An arginine stands out at this site on an arthropod isoleucine–tRNA ligase: it meets glutamates, a leucine and another arginine of the starting design, a 64-residue minibinder. All structures and outcomes described here are computed predictions, plausible but untested by experiment.

Target sequence: MPYSFMQNIEGFESSENREFIFDDSSPSSDNIMDQWILSFTQTLLKLLKEEMKFYRLYNVVPKLVKYIDNLTNWYVRMNRRRLKGEGGSKDCELALRTLFSVIYTMVRINAPFTPFLSEFMYQRLLPLLPKTKNNESVHYQMIPQAKEELISEETERAVFHMQTVIDLGRIVRDRKDNSR

Starting binder: MISAMEVLELFLELLFIKKVLKIWLDGGGEEEIEEERRKFREAIEKFRESGDPDSFDEFLDMFQ

In silico complex, binder last:
């Protein structure tokens, strides 16, 4: 009898959450960090395609590890405020959609190297993807082609310079503070 | 609206894939992978149970 209020709240929250379906097109964002990580991802896809064309898979794995480290240390850590919602819900949504897009790309790239882990992740992604033919397993997915229209060498160069300046500042501060 | 917890959990799983790849690069094997899997299962369960995206930072640091 007195539980209908709880059911209405749960139904309301569930209804609002079902609007998220990942669009196959890349997210559009005015944020330079979002533009950078999307551009950098396409640049990675081009490099990996060359390595895979010549069956140099032993060169691919180190590049994937370095890419995920870069994603973590520069995109995720520097956008933590946005991911937590502190820049507003629209900005949070842009950051989360961007990160999801990159994760989805990475799952498909990693499938040949970590097939069971990649399939596990893909099954968790699947309810958030548009339904298409033959999307039931990551192993039916093609590694995406690089989207040249997303590549901005200017943006990648600008972020690289910013990273260099930040890293130099950390080294200088560590030398001053290392009396601890 | 996309769920922050779901995306952040997926990212932690991507970090576990990175750990597996790095173990292989360093010449490690199944014993090392299973130990990292155990640590990962504990961390992801704690993060999920927290229900709080703000706690993500401490879990992110665990996978460095």
């Amino acid at each position: 009898m007195p539980y209908s209020f709880m059911q209405n709240i749960e139904g309301f929250e569930s209804s609002e959450n079902r609007e998220f379906i990942f669009d196959d097109s890349s997210p559009s964002s005015d944020n330079i960090m979002d533009q950078w990580i999307l551009s950098f991802t396409q640049t990675l896809l081009k490099l990996l395609k060359e390595e895979m064309k010549f069956y140099r898979l032993y060169n691919v794995v180190p590049k994937l590890v370095k890419y995920i480290d870069n994603l973590t240390n520069w995109y995720v850590r520097m956008n933590r405020r946005r991911l937590k919602g502190e820049g507003g819900s629209k900005d949070c949504e842009l950051a989360l959609r961007t990160l999801f897009s990159v994760i989805y790309t990475m799952v498909r790239i990693n499938a040949p190297f970590t097939p069971f882990l990649s399939e596990f992740m893909y099954q968790r992604l699947l309810p958030l993807l548009p339904k298409t033919k033959n999307n039931e397993s990551v192993h039916y997915q093609m590694i995406p082609q690089a989207k040249e229209e997303l590549i901005s060498e200017e943006t990648e160069r600008a972020v690289f310079h910013m990273q260099t300046v930040i890293d130099l500042g950390r080294i200088v501060r560590d030398r001053k503070d290392n009396s601890r | 609206m996309i769920s922050a917890m779901e995306v952040l959990e997926l990212f932690l799983e991507l970090l576990f894939i990175k750990k597996v790849l790095k173990i292989w690069l360093d010449g490690g094997g199944e014993e090392e992978i299973e130990e990292e899997r155990r640590k990962f299962r504990e961390a992801i369960e704690k993060f999920r149970e927290s229900g709080d995206p703000d706690s993500f930072d401490e879990f992110l640091d665990m996978f460095q």

Binder helix 1 lies along a largely nonpolar surface that includes target I68, L96, I103 and L117, beside that arginine, target R124. Binder helix 3 brings aspartates to target R77 and R80. Each variant edits the working design, the best binder so far, and is compared with it.

## Variant 1: position 17

The edit is I to A at position 17 in helix 1, where isoleucine rests against target N110, L117 and M121. The predicted interface is far worse than the working design's, and the edit is dropped. No reliable pose emerges; alanine probably leaves too much space unfilled.

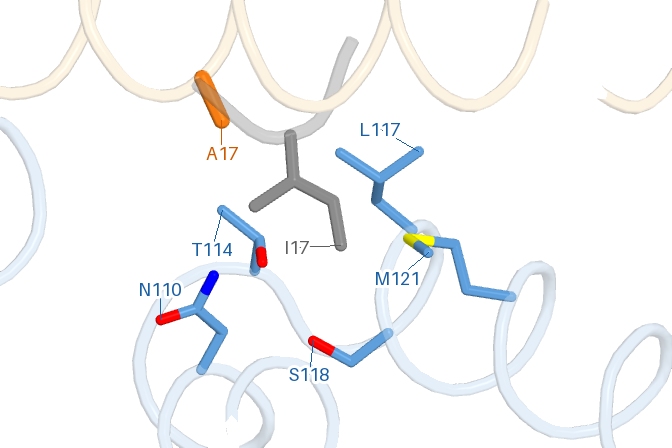
I to A at position 17, with the old side chain gray, the new one orange, and target N110, T114, L117, S118 and M121 blue. Here and below, any dashes link polar atoms that lie close in one sampled model; the description keeps to bonds found in a majority of the models.

## Variant 2: position 57

D to A at position 57 replaces a helix 3 aspartate that forms a salt bridge with target R80. Predicted affinity falls sharply, so the aspartate stays. The binder cannot be placed with confidence, suggesting that this charge pair helps anchor helix 3.

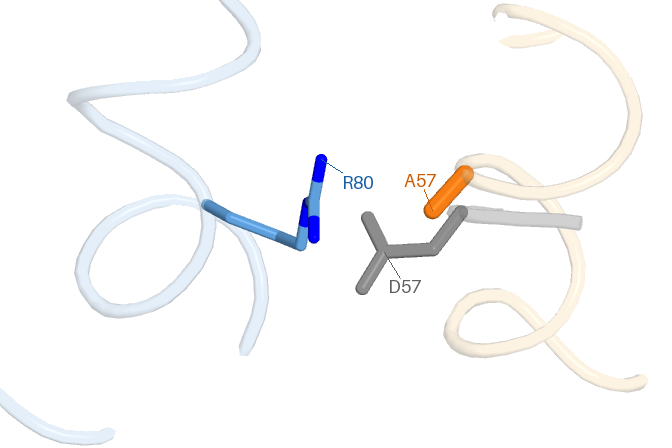
D to A at position 57, beside target R80.

## Variant 3: positions 13 and 21

Helix 1 takes E to A at position 13 and L to K at position 21. The glutamate touches target M121 and pairs with R124; the leucine meets target V61, V65 and T114. Together the edits appear to compromise modelled binding severely, and neither is kept. The pose is uncertain. Burying a lysine among mostly nonpolar neighbours may be costly, though this variant does not separate the edits.

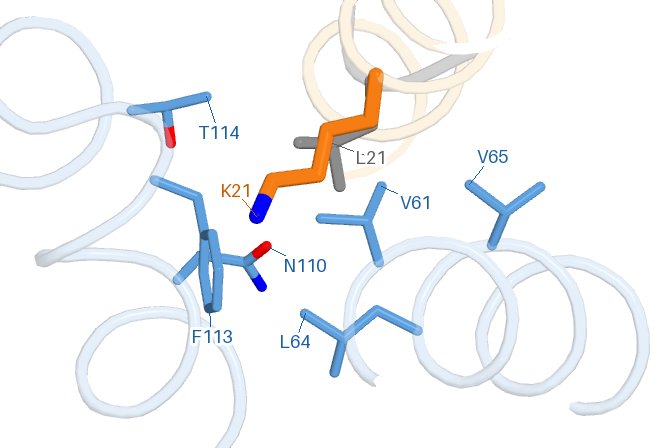
L to K at position 21, overlaid on the earlier pose, near target V61, L64, V65, F113 and T114.

## Variant 4: position 10

L to I at position 10 alters a helix 1 residue nestled against target F100, I103, R124 and L125. The result is predicted to be a much poorer binder, and leucine remains. No dependable pose is found. Isoleucine is equally large but branches nearer the backbone, so shape or helix preference probably matters.

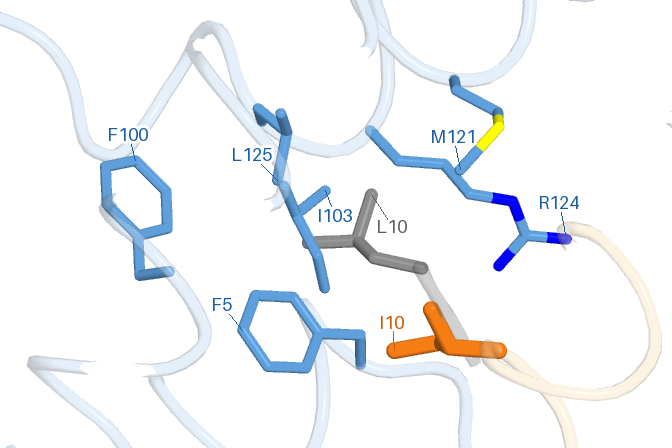
L to I at position 10, among target F100, I103, R124 and L125.

## Variant 5: position 16

F to N at position 16 replaces a helix 1 ring lying on target L117. The binder is expected to bind far less strongly, and the edit is discarded. Its placement is unresolved; a small polar amide presumably covers the target leucine poorly.

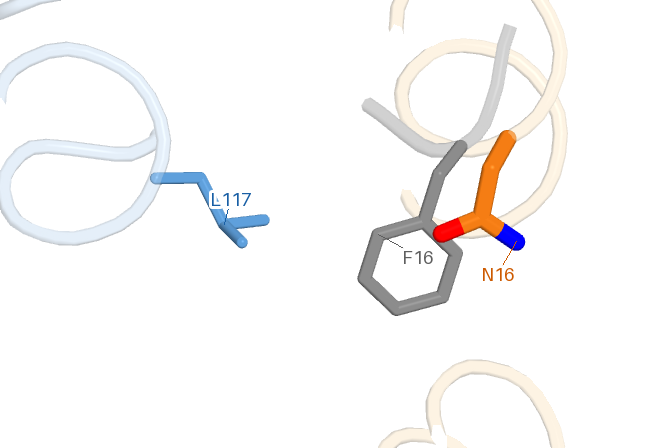
F to N at position 16, overlaid on the earlier pose, beside target L117.

## Variant 6: positions 14 and 60

L to F at position 14 in helix 1 accompanies L to Y at position 60 in helix 3. The first leucine touches target I68 and M106, the second target T72 and R77. The computed interface is far worse, and both leucines stay.

The phenylalanine reaches target L71, M106 and M121, while the tyrosine hydrogen-bonds to target N73 and the T72 backbone. Binder D61, however, loses its salt bridge with target R77. The bulkier rings may disturb the fit despite making new contacts.

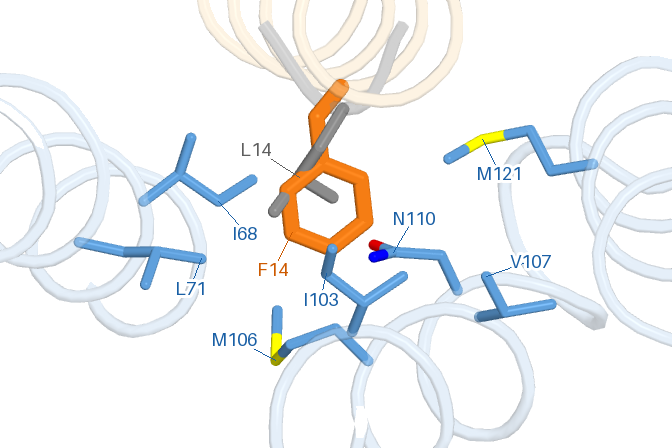
L to F at position 14, among target I68, L71, M106 and M121.

## Variant 7: position 24

W to Y at position 24 changes a helix 1 residue with no persistent target contact. Predicted affinity rises, and the edit enters the working design. The tyrosine only grazes target F113 and T114, so the contacts do not explain the gain.

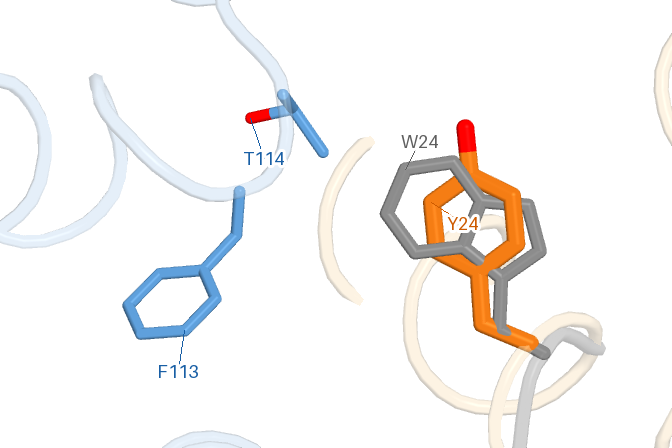
W to Y at position 24, near target F113 and T114.

## Variant 8: positions 8 and 16

Helix 1 takes L to N at position 8 and F to A at position 16. The leucine brushes target L99, and the phenylalanine covers target L117. The pair appears to weaken modelled binding greatly and is dropped.

The asparagine makes no lasting contact, while the alanine still touches target L117. Binder A4, V7 and L10 lose contact with target L96, L99 and F100, respectively. Both replacements of binder F16 fit a need for nonpolar bulk, although the position 8 edit may contribute here.

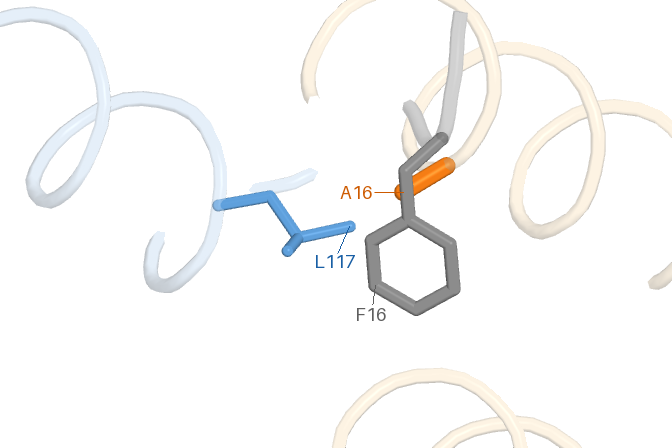
F to A at position 16, beside target L117.

## Variant 9: positions 4 and 17

The edits, both in helix 1, are A to K at position 4 and I to Q at position 17. The alanine touches target L96; the isoleucine meets target N110, L117 and M121. This is predicted to be a better binder, and both edits are carried forward.

The lysine lies along target C92 and L96 and hydrogen-bonds to the target K84 backbone. The glutamine hydrogen-bonds to target N110, T114 and S118 while still touching L117. These gains plausibly outweigh losses elsewhere, including binder E13's salt bridge with target R124, but neither edit can be credited alone.

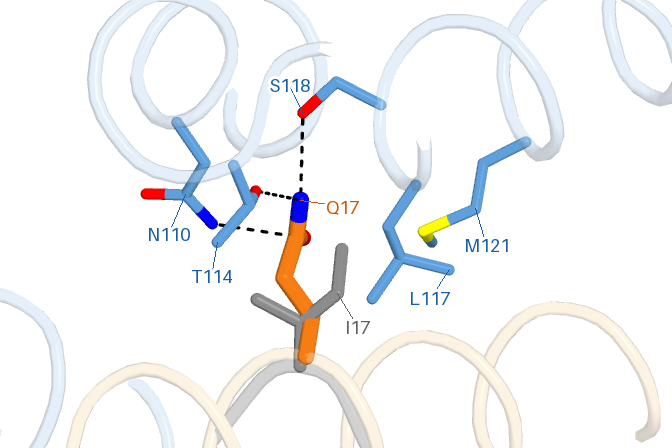
I to Q at position 17, among target N110, T114, L117, S118 and M121.

## Variant 10: position 4

K to R at position 4 replaces the lysine that contacts target C92, L96 and the K84 backbone. The binder is expected to bind about as strongly, and lysine stays. Arginine preserves the packing and hydrogen-bonds to the target L83 backbone instead, suggesting that either long, positive side chain serves.

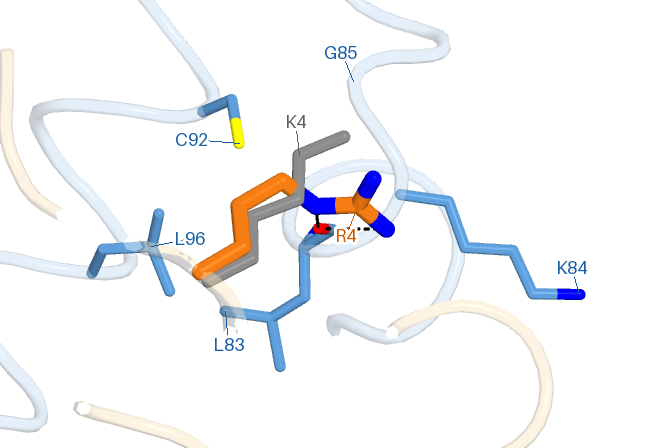
K to R at position 4, near target L83, K84, C92 and L96.

## Variant 11: positions 1 and 14

M to R at position 1, in the N-terminal loop, accompanies L to F at position 14. The methionine touches target E93, and the leucine target I68. The predicted interface is worse, and neither edit is kept.

The arginine lies against target I21. The phenylalanine contacts target Y67, I68, L71, M106 and M121, but binder L10 loses target I103. Both variants carrying this ring fare worse, hinting at crowding, though neither tests it alone.

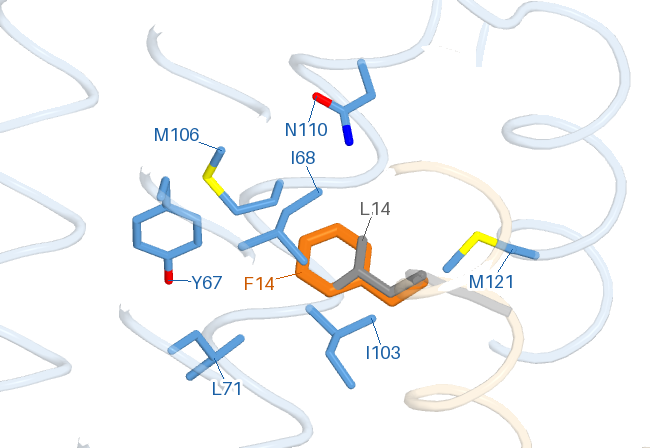
L to F at position 14, among target Y67, I68, L71, M106 and M121.

## Variant 12: positions 9 and 11

Helix 1 takes E to V at position 9 and F to R at position 11. The glutamate pairs with target R124; the phenylalanine sits among target L71, T72, V76, L99 and I103. Computed affinity falls steeply, leaving the working design unchanged.

The pose shifts, with the valine scarcely reaching target R124 and the new arginine against target V76 and R77. A lost salt bridge, a vacated nonpolar pocket and repulsion from target R77 could all contribute.

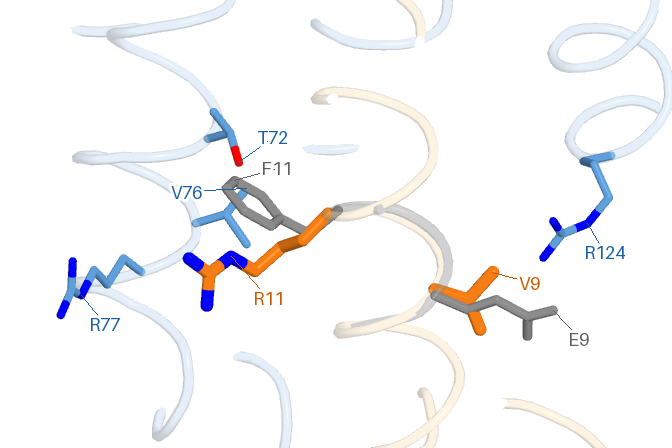
F to R at position 11 and E to V at position 9, with the old binder overlaid on the new pose, near target T72, V76, R77 and R124.

## Variant 13: positions 11 and 54

F to L at position 11 replaces the same pocket-filling ring, while D to G at position 54 replaces a helix 3 aspartate that skims target K84. The edits appear to compromise predicted binding and are dropped.

Leucine retains only target V76 and L99, and glycine still skims target K84. Binder L60 and Q64 lose contact with target R77. Leucine probably underfills the pocket, though glycine may also loosen helix 3.

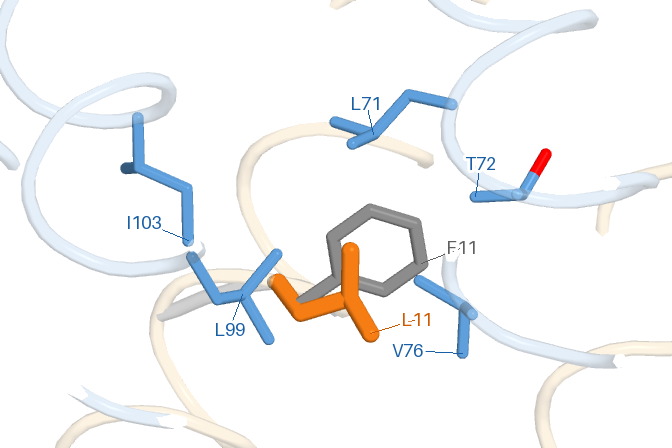
F to L at position 11, among target L71, T72, V76, L99 and I103.

## Variant 14: position 13

E to G at position 13 removes a side chain now resting on target F120 and M121. Predicted binding is on par with the working design, which keeps its glutamate. Glycine lightly touches target L117 and M121, and binder L14 regains target M106, perhaps compensating. This tolerance points toward the lysine as the problem in variant 3, although the glutamate there had a salt bridge to lose.

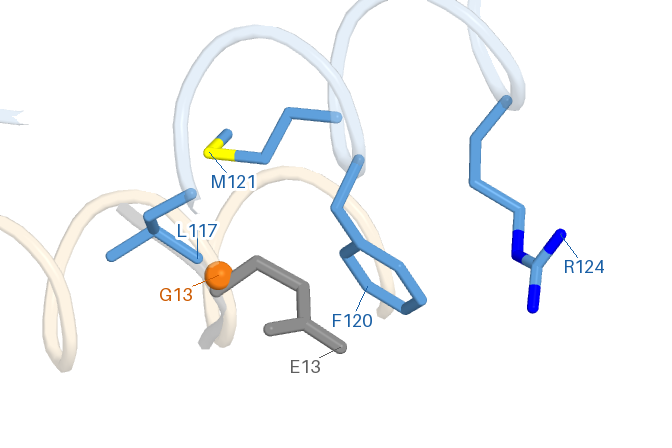
E to G at position 13, near target L117, F120, M121 and R124.

## Variant 15: position 17

Q to M at position 17 replaces the glutamine hydrogen-bonded to target N110, T114 and S118. The binder is modelled to bind with essentially unchanged strength, and glutamine stays. Methionine fits against target N110, L117 and S118, and binder E13 recovers its salt bridge with target R124. With isoleucine, glutamine and methionine accommodated but alanine disfavoured, filling this space seems more important than hydrogen bonding.

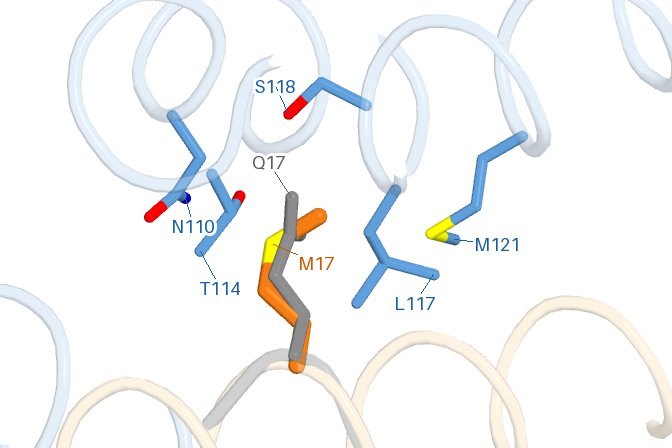
Q to M at position 17, among target N110, T114, L117, S118 and M121.

## What the target favours

The best design is variant 9, predicted to bind far better than the start. It carries A to K at position 4, I to Q at position 17 and W to Y at position 24.

Final binder: MISKMEVLELFLELLFQKKVLKIYLDGGGEEEIEEERRKFREAIEKFRESGDPDSFDEFLDMFQ

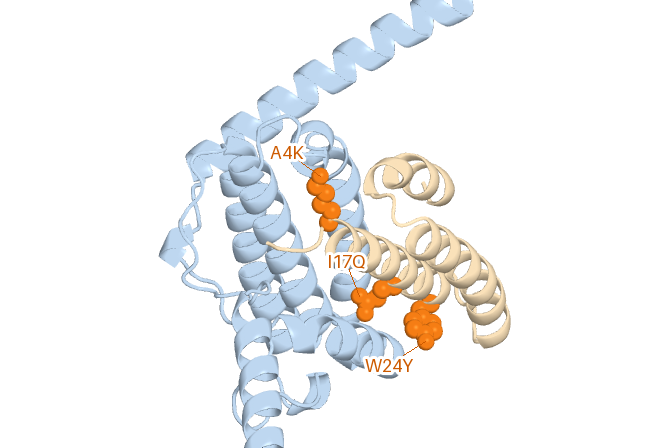
The final complex, with the target pale blue, the binder pale orange and side chains that differ from the start as orange spheres.

The predictions favour a closely fitted, largely nonpolar face on binder helix 1, supported by a charge pair from helix 3. Single edits argue for leucine at binder position 10, a large nonpolar residue at 16, a space-filling side chain at 17, and aspartate at 57 opposite target R80. Paired edits suggest, less firmly, keeping binder F11, L14 and L21. Lysine and arginine serve similarly at binder position 4, tyrosine is preferred to tryptophan at 24 for unclear reasons, and 13 tolerates losing its side chain in the final design.

The predictions disfavour shrinking the packing residues, branching near the backbone at position 10 and removing the acid at 57. Extra bulk at 14 or 60 and positive charge at 11 or 21 are also suspect, though seen only in combined edits.